# Shaping a minibinder against a GvpL/GvpF protein

The target is the gas vesicle synthesis protein GvpL/GvpF from Desulfosporosinus.

Target sequence: MKWSPEGWEKNIERLVNQCADKVILELEEVIMARLREAGEVVIQGLFQDQSCPGIEVDNTCQVNKVCDFSRTDPTPFIDEEVLYAFGIIEVNQEGMIDLLGIEDRPCRIVENGNLGMLVCPVPRKEYTEESLHRYMEDMAWVESHARRHEEILLKVMEGRSVIPLPFCTIFTDEENIKRQLAQNAKEIQNDLQRLENHKEMHVKLFVNRKRLLEKLHEDLPYSGGESGGGYFQKRQWEKKIAEEMERVMDDYGETLYQDLNKIATEVILMDKAGVVAAEGQQVVFAVQHLISKERYGEWDKKLEEFDQAGDRLGFILEVSGPWPPYHFSRLTNEEETMGG

Starting minibinder, 94 residues: MDEEKLKKIIKAAYKLAKKNGLSRKQSSAFIYLVVFLLRAISKRRRRRRTNPPNEDDLEEHVAEQIIQFMLQFMTDDEKDQVEDVVKELAKEMK

Predicted starting complex, target first:
């Protein structure tokens, strides 16, 4: 479905109607966590001067001029193409890339030495700052193009390591790309080496509280006496059950987390506030793992053991990947912006 | 969960965006964020281990990339304005 400025209210109504099987949780924490996460994505270290480490709205390292072009000078501007960038790779002779990128335009590699940027040509007039701002209101455009961006990265990852670039990273010419590759060559080479032969996997652990409670009632049934304290004995039993629930959740979650950490090369623990659970479920933890291909089987076996053991207790394990390594690339994930 | 409550939240978010004078890009980002999170809340969490990602995994992943894209074009002042609207929405939904 395509969003338009004139159809914005109807698009909202359609989306409301699509939210059929519904649970409402505390929206404030989740929304605020997502806003904070979005504000922490940084690409400036690769594509801009050193004085602006925050999020860049316009991808300015490839467009350094105020857009002052009038529509009355269309000839050289209308026919020009700019370069839509997907990611950075190491160049070798084995890796011909025969892919169709954004809008089915052919991908190619802009090289500088042993480094390359995977790009495809797109019309300049449609990928200016003004055009991209208008496209933010067109949800169908954003969904189709963002999906294509990720699909290309996933396809490239089948054959080689890639440093993914954010959706809609635009360069005006090849020379700017070559300059950025040269200026950042050491950091790029270090990241590609770290990522070589590794998979970024996402692990989310939830628990169905009702199922866990039912299982604990089966294992610790109430057996209160006939004394005058029957009311208080039941309350103490309920308290014991609640305490046991927390202990089981904590023990299962911590043991799995620690066991996986022994196998993973790198681990990033997510803030639970930013993870959405279904109705009746609770987030126990969410992590991203960087796993070597050699140890993937061991990691997967550990997950299978926990998944089987936890099912009867109501634990729900969601594992997905491999994903483009946004979380483990230092070029797109600046961790040293904090003071102190 | 109550379908009427979901509809109330989206309608309230829309009205708050208009009431607070959010720009068109701010409003689009805010509403998409609300809708994405409501879809995620309604999503069933099921046991699965996928490699490669399935369609559901990819849809969630792409939605997260879209949110980052939309928010990267906002100034700090624009983000603060959106944060104020989010807080007002949360107050109305309690």
């Amino acid at each position: 479905m395509k969003w338009s400025p004139e159809g914005w209210e109807k698009n909202i109504e359609r989306l409301v109607n699509q939210c059929a099987d519904k649970v409402i949780l505390e929206l404030e924490e989740v929304i605020m966590a997502r806003l904070r996460e979005a504000g922490e994505v940084v690409i400036q270290g690769l594509f801009q001067d050193q004085s602006c480490p925050g999020i860049e709205v316009d991808n300015t390292c490839q467009v350094n001029k105020v857009c002052d072009f009038s529509r009355t000078d269309p000839t050289p501007f209308i026919d020009e193409e700019v370069l839509y960038a997907f990611g950075i790779i190491e160049v070798n002779q084995e890796g011909m890339i025969d892919l169709l990128g954004i809008e089915d335009r052919p991908c190619r590699i802009v090289e500088n030495g042993n480094l390359g940027m995977l790009v495809c040509p797109v019309p300049r007039k449609e990928y200016t700052e003004e055009s991209l701002h208008r496209y933010m209101e067109d949800m169908a455009w954003v969904e189709s193009h963002a999906r294509r961006h990720e699909e290309i990265l996933l396809k490239v990852m089948e054959g080689r390591s890639v440093i993914p670039l954010p959706f809609c990273t635009i360069f005006t010419d090849e020379e700017n790309i070559k300059r950025q590759l040269a200026q950042n060559a050491k950091e790029i080479q270090n990241d590609l080496q770290r990522l070589e032969n590794h998979k970024e996997m996402h692990v989310k652990l939830f628990v169905n509280r009702k199922r866990l409670l039912e299982k604990l009632h089966e294992d610790l049934p109430y057996s209160g006496g006939e004394s005058g304290g029957g009311y208080f004995q039941k309350r103490q039993w309920e308290k014991k059950i609640a305490e046991e629930m927390e202990r089981v959740m904590d023990d299962y979650g911590e043991t799995l987390y620690q066991d996986l950490n022994k196998i993973a090369t790198e681990v990033i623990l997510m803030d639970k506030a930013g993870v959405v659970a279904a109705e009746g479920q609770q987030v126990v933890f969410a992590v991203q793992h960087l796993i070597s291909k050699e140890r993937y089987g061991e990691w997967d076996k550990k997950l299978e053991e926990f998944d089987q053991a936890g099912d009867r207790l109501g634990f729900i394990l969601e594992v997905s990947g491999p994903w483009p390594p946004y979380h483990f690339s230092r070029l797109t994930n600046e961790e040293e912006t904090m003071g102190g | 969960m109550d379908e009427e409550k979901l509809k109330k939240i989206i309608k309230a978010a829309y009205k708050l965006a208009k009431k607070n004078g959010l720009s068109r890009k701010q409003s689009s980002a805010f509403i998409y964020l609300v809708v994405f999170l409501l879809r995620a809340i309604s999503k069933r969490r099921r046991r699965r281990r996928t490699n490669p990602p399935n369609e559901d995994d990819l849809e969630e992943h792409v939605a997260e990339q879209i949110i980052q894209f939309m928010l990267q074009f906002m100034t700090d002042d624009e983000k603060d304005q959106v944060e104020d609207v989010v807080k007002e929405l949360a107050k109305e939904m309690k």

All structures and binding effects described here come from computation, not experiment.

The binder's first two helices meet the target's N-terminal region. An arginine-rich stretch, R45 to R49, reaches acidic target residues and leads into a short strand that pairs with the target backbone from L317 to G321. Binder helix 3 lies along target M136 to E150. Each step modifies the best design so far, and every replacement is in the binder.

## Step 1. Positions 60, 65 and 73

Helix 3 receives E to K at position 60, Q to I at position 65 and F to Y at position 73. E60 forms a salt bridge with target K204, Q65 contacts target E150 and Y326, and F73 rests on target M136.

These replacements are predicted to hurt binding and are dropped. K60 pairs with target E318 but sits near the positive K204, while I65 trades target Y326 for F167. Charge repulsion may contribute.

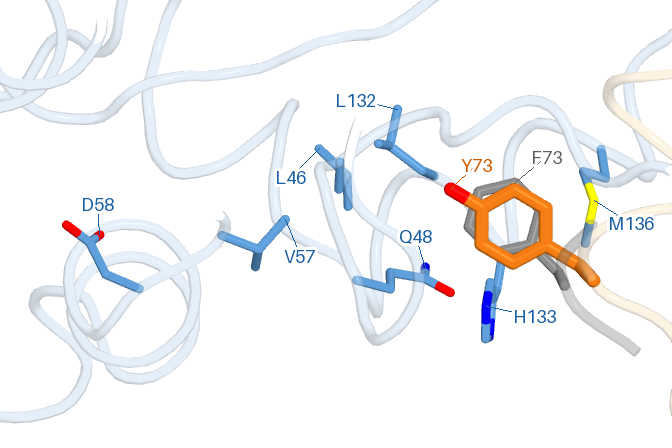
F to Y at position 73 near target H133 and M136, with the old side chain gray, the new one orange and target residues blue. Each close-up shows one of several predicted models, with close polar atoms joined by dashes; only those that persist from model to model count as bonds in the text.

## Step 2. Positions 7, 41 and 52

The replacements are K to I at position 7, I to V at position 41 and P to G at position 52. K7 has no steady partner, I41 grazes target I24 and V276, and P52 grazes target G321 and P322.

Together they make for a worse predicted binder. I7 reaches target V16 and V41 reaches target L27, but binder R46 and R47 lose contacts. Glycine may loosen the loop following the strand.

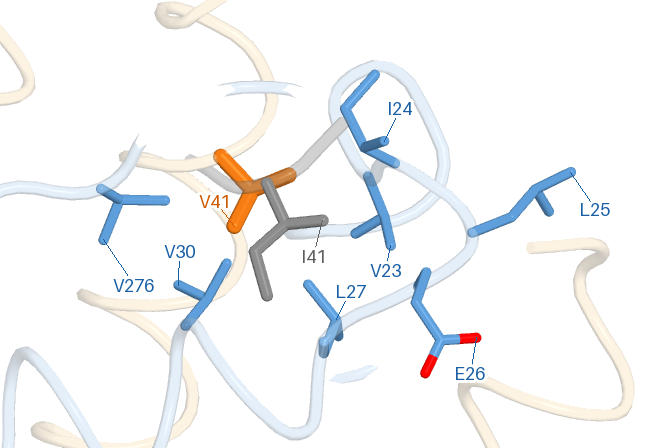
I to V at position 41, with target I24, L27 and V276.

## Step 3. Positions 37, 46, 50 and 53

This step makes L to E at position 37, R to W at position 46, T to Y at position 50 and P to Y at position 53. L37 brushes target V276, the R46 backbone bonds to target E318, T50 pairs with target V319 and G321, and P53 rests on target G321 and W323.

The set sharply reduces predicted affinity. E37 gains a salt bridge to target R34 and Y50 keeps the backbone pairing, but W46 has no partner and Y53 moves toward target L154. Losing threonine's additional hydrogen bond and proline's fit may outweigh the gains.

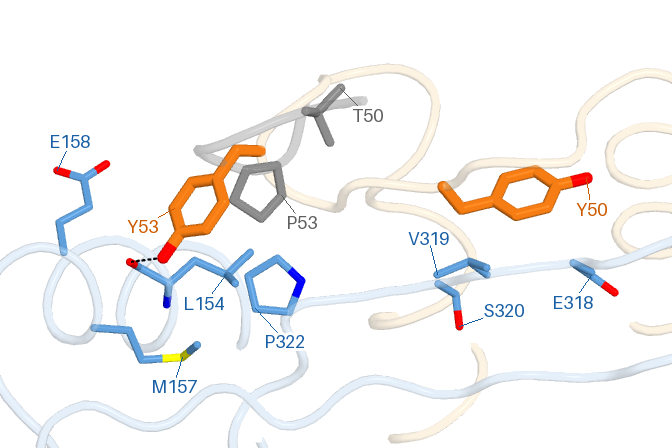
T to Y at position 50 and P to Y at position 53 near target L154, E318 and S320, with the old binder overlaid on the new pose.

## Step 4. Positions 32, 33, 50 and 53

Here we have Y to F at position 32, L to R at position 33, T to N at position 50 and P to L at position 53. Y32 touches target M139, L33 is unengaged, and T50 and P53 hold the target between V319 and W323.

In the model, this hurts binding badly. F32 adds target W8, but R33, N50 and L53 make no lasting contact. Disrupted strand pairing is a likely cause.

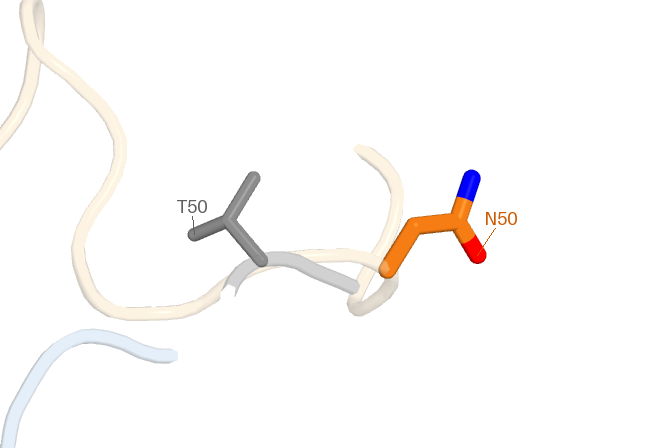
T to N at position 50, with the old binder overlaid on the new pose and no target residue near enough to draw.

## Step 5. Positions 6, 55, 69 and 73

The replacements are L to V at position 6, E to S at position 55, F to P at position 69 and F to L at position 73. L6 grazes target V23, E55 pairs with target R147, F69 nestles against target M136, F167 and C168, and F73 shares M136.

They make for a far worse predicted binder. V6 brushes target V16 and L73 meets target H133 and M136, but S55 and P69 lose their partners. Proline probably both vacates a hydrophobic patch and distorts helix 3.

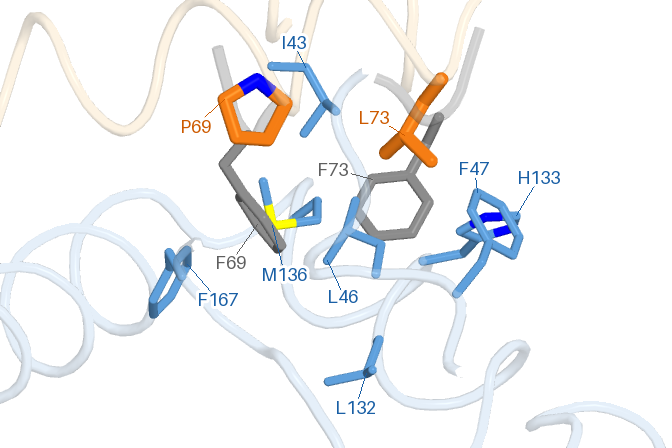
F to L at position 73 and F to P at position 69, with target H133, M136 and F167.

## Step 6. Positions 24, 64, 83 and 87

This step combines R to K at position 24, E to R at position 64, E to I at position 83 and K to V at position 87. Only R24 has a steady partner, forming a salt bridge with target E137.

The combination is roughly neutral for predicted affinity and is not kept. K24 preserves the bridge. I83 gains target F47 while R64 approaches the like charge of target K204, effects that may cancel.

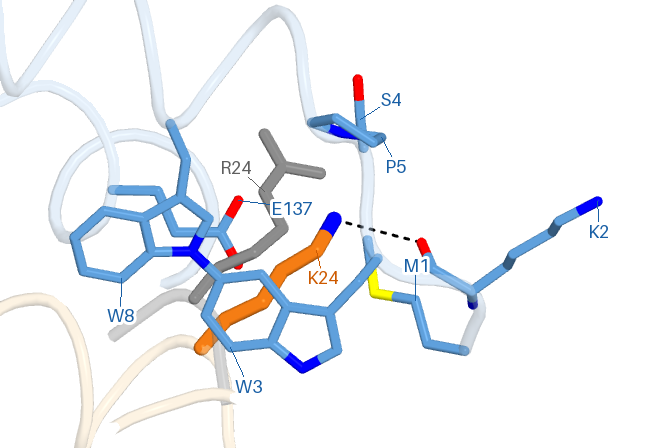
R to K at position 24, with target W3, W8 and E137.

## Step 7. Positions 33, 39, 47 and 48

Next come L to N at position 33, R to I at position 39, R to L at position 47 and R to Q at position 48. L33 is unengaged and R39 only skims the target. R47 forms salt bridges with target D307 and D311, and R48 with target E318.

These are predicted to hurt binding severely. The binder can no longer be placed reliably, so its new contacts are unknown. Removing positive charges opposite an acidic surface is a plausible cause.

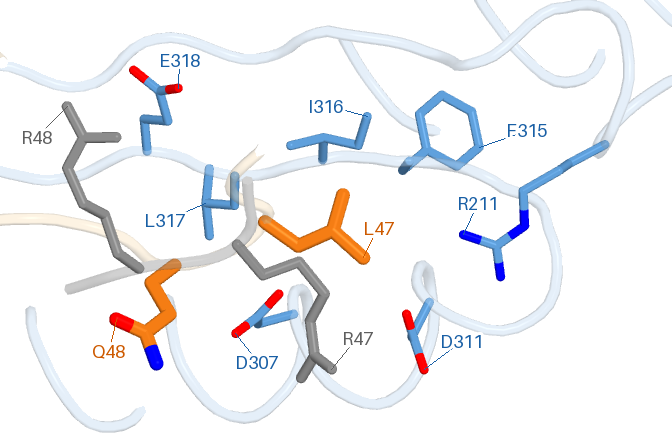
R to L at position 47 and R to Q at position 48, overlaid on the earlier pose beside target D307, D311 and E318.

## Step 8. Positions 36, 48 and 71

The replacements are F to M at position 36, R to F at position 48 and L to I at position 71. F36 and L71 lack steady contacts; R48 binds target E318 and the backbone of L317 and V319.

The result is a worse predicted binder. I71 finds target L35, but F48 retains only the backbone pairing with target V319. The missing salt bridge probably matters.

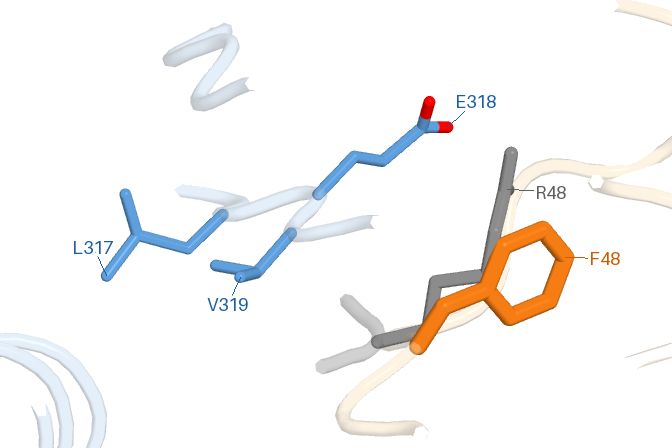
R to F at position 48, with target L317, E318 and V319.

## Step 9. Positions 59, 73 and 74

This step makes E to Y at position 59, F to W at position 73 and M to A at position 74. Only F73 consistently touches the target, at M136.

The set greatly reduces predicted affinity and leaves no dependable placement. Tryptophan may be too bulky here, but there are no contacts to confirm that.

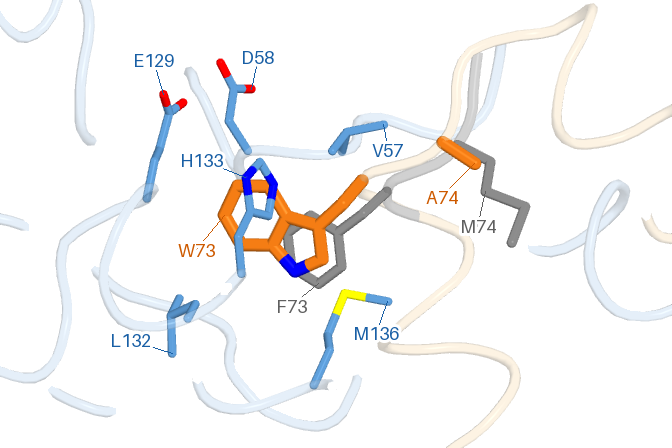
F to W at position 73 and M to A at position 74, overlaid on the earlier pose near target L132, H133 and M136.

## Step 10. Positions 14, 32, 45 and 49

Here we have Y to L at positions 14 and 32, R to E at position 45 and R to Y at position 49. The tyrosines touch target W8 and M139, respectively. R45 lies against target F206 and pairs with E318, while R49 pairs with target D300 and E304.

Computed binding suffers heavily. The leucines keep their partners, but E45 disengages and Y49 merely leans on target D300. Lost charge pairing is the likeliest explanation.

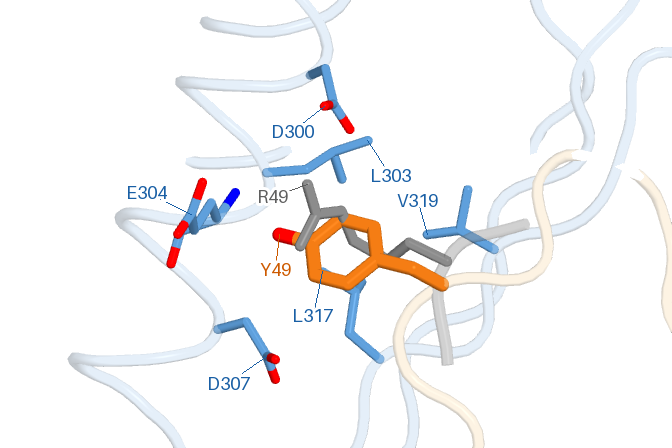
R to Y at position 49, with target D300, E304 and V319.

## Step 11. Positions 10, 48, 62 and 74

The replacements are I to K at position 10, R to N at position 48, V to A at position 62 and M to V at position 74. I10 grazes target I12, R48 pairs with target E318, V62 contacts target A146, R147 and E150, and M74 is unengaged.

They make for a far worse predicted binder. K10 reaches target M139, N48 keeps the strand pairing without the salt bridge, and A62 retains only target A146. This suggests that side chains matter even when backbone pairing survives.

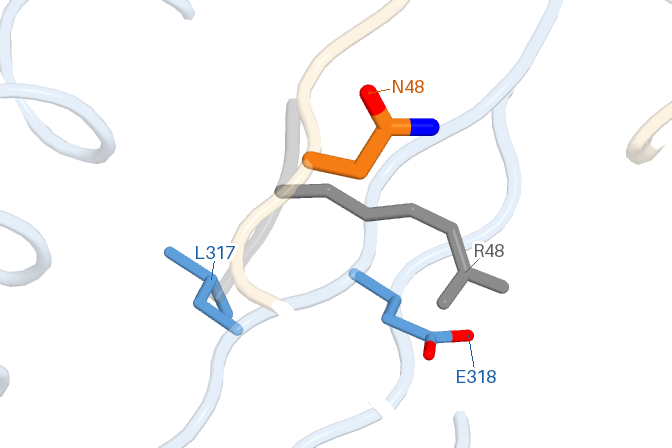
R to N at position 48, with target L317 and E318.

## Step 12. Positions 40, 41, 73 and 94

This step combines A to E at position 40, I to M at position 41, F to M at position 73 and K to A at position 94. A40 touches target V276 and F73 target M136. I41 grazes target I24 and V276, and K94 grazes target E28.

The set enhances predicted affinity and becomes the best design so far. M41 contacts target V23, L27 and V276 and bonds to the E279 backbone. E40 keeps its partner, M73 adds target H133, and A94 sits free. Flexible M41 may fit more closely, though its effect is not isolated.

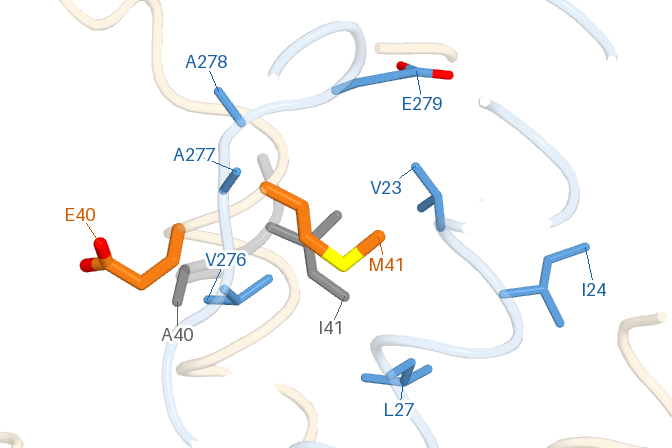
I to M at position 41 and A to E at position 40, with target V23, L27, V276 and E279.

## Step 13. Positions 66, 71 and 79

Onto that design come I to V at position 66, L to K at position 71 and K to L at position 79. I66 contacts target V142, E143 and A146, L71 now touches target R34 and A38, and K79 bonds to the target's A38 backbone.

These help predicted binding and are carried forward. V66 releases target A146, K71 bonds to the backbone of target L46, and both K71 and L79 meet target F47. Covering that aromatic ring may help, although the pose also shifts and changes contacts elsewhere.

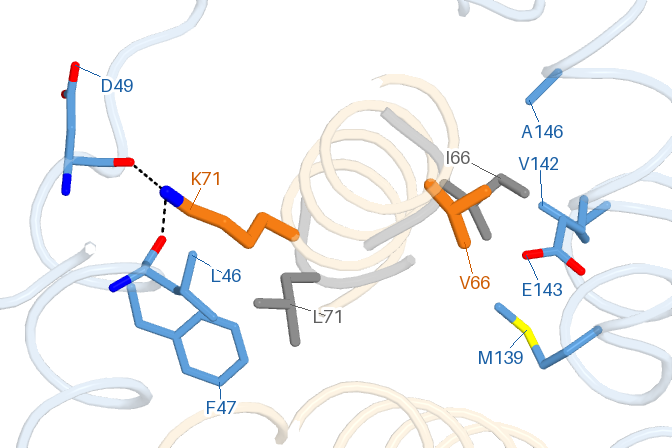
L to K at position 71 and I to V at position 66 near target L46, F47 and V142, with the old binder overlaid on the new pose.

## Step 14. Positions 41, 69 and 73

The replacements are M to F at position 41, F to Q at position 69 and M to R at position 73. M41 now rests on target R34, L35 and A38, F69 on target M136, V142, F167 and C168, and M73 on target L132, H133 and M136.

They make for a far worse predicted binder and are dropped. In a different pose, F41 meets target I12, E13, V16 and V276, Q69 disengages and R73 makes only glancing contact. Polar side chains probably suit the patch around target M136 poorly.

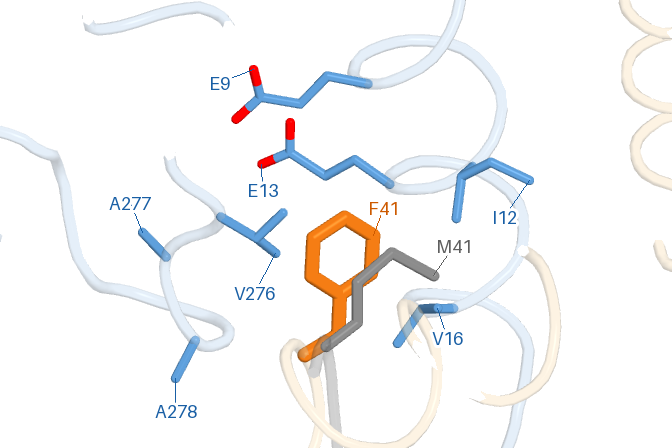
M to F at position 41, with target I12, E13, V16 and V276.

## The resulting design and what the target favors

The best design overall comes from step 13 and includes the step 12 replacements. It is predicted to bind far better than the start, with a confidently modelled interface.

Final sequence: MDEEKLKKIIKAAYKLAKKNGLSRKQSSAFIYLVVFLLREMSKRRRRRRTNPPNEDDLEEHVAEQVIQFMKQMMTDDELDQVEDVVKELAKEMA

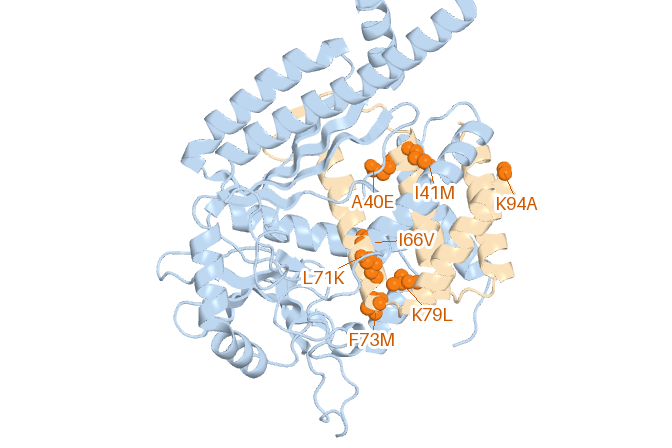
The whole final complex, with the target pale blue, the binder pale orange and side chains that differ from the start as orange spheres.

Because replacements always come in groups, individual preferences are inferences. The predictions favor arginines at binder positions 45, 47, 48 and 49, facing target D300, E304, D307, D311 and E318. They also favor T50 for strand pairing and P53 against target W323.

Helix 3 does best with hydrophobic side chains: valines at 62 and 66, phenylalanine at 69 and methionine at 73. Methionine at 41, and K71 and L79 against target F47, accompany the predicted gains. The predictions argue against neutralizing or reversing the arginine charges, disturbing the strand and its following loop, or placing proline or polar side chains on the hydrophobic patch around target M136 and F167.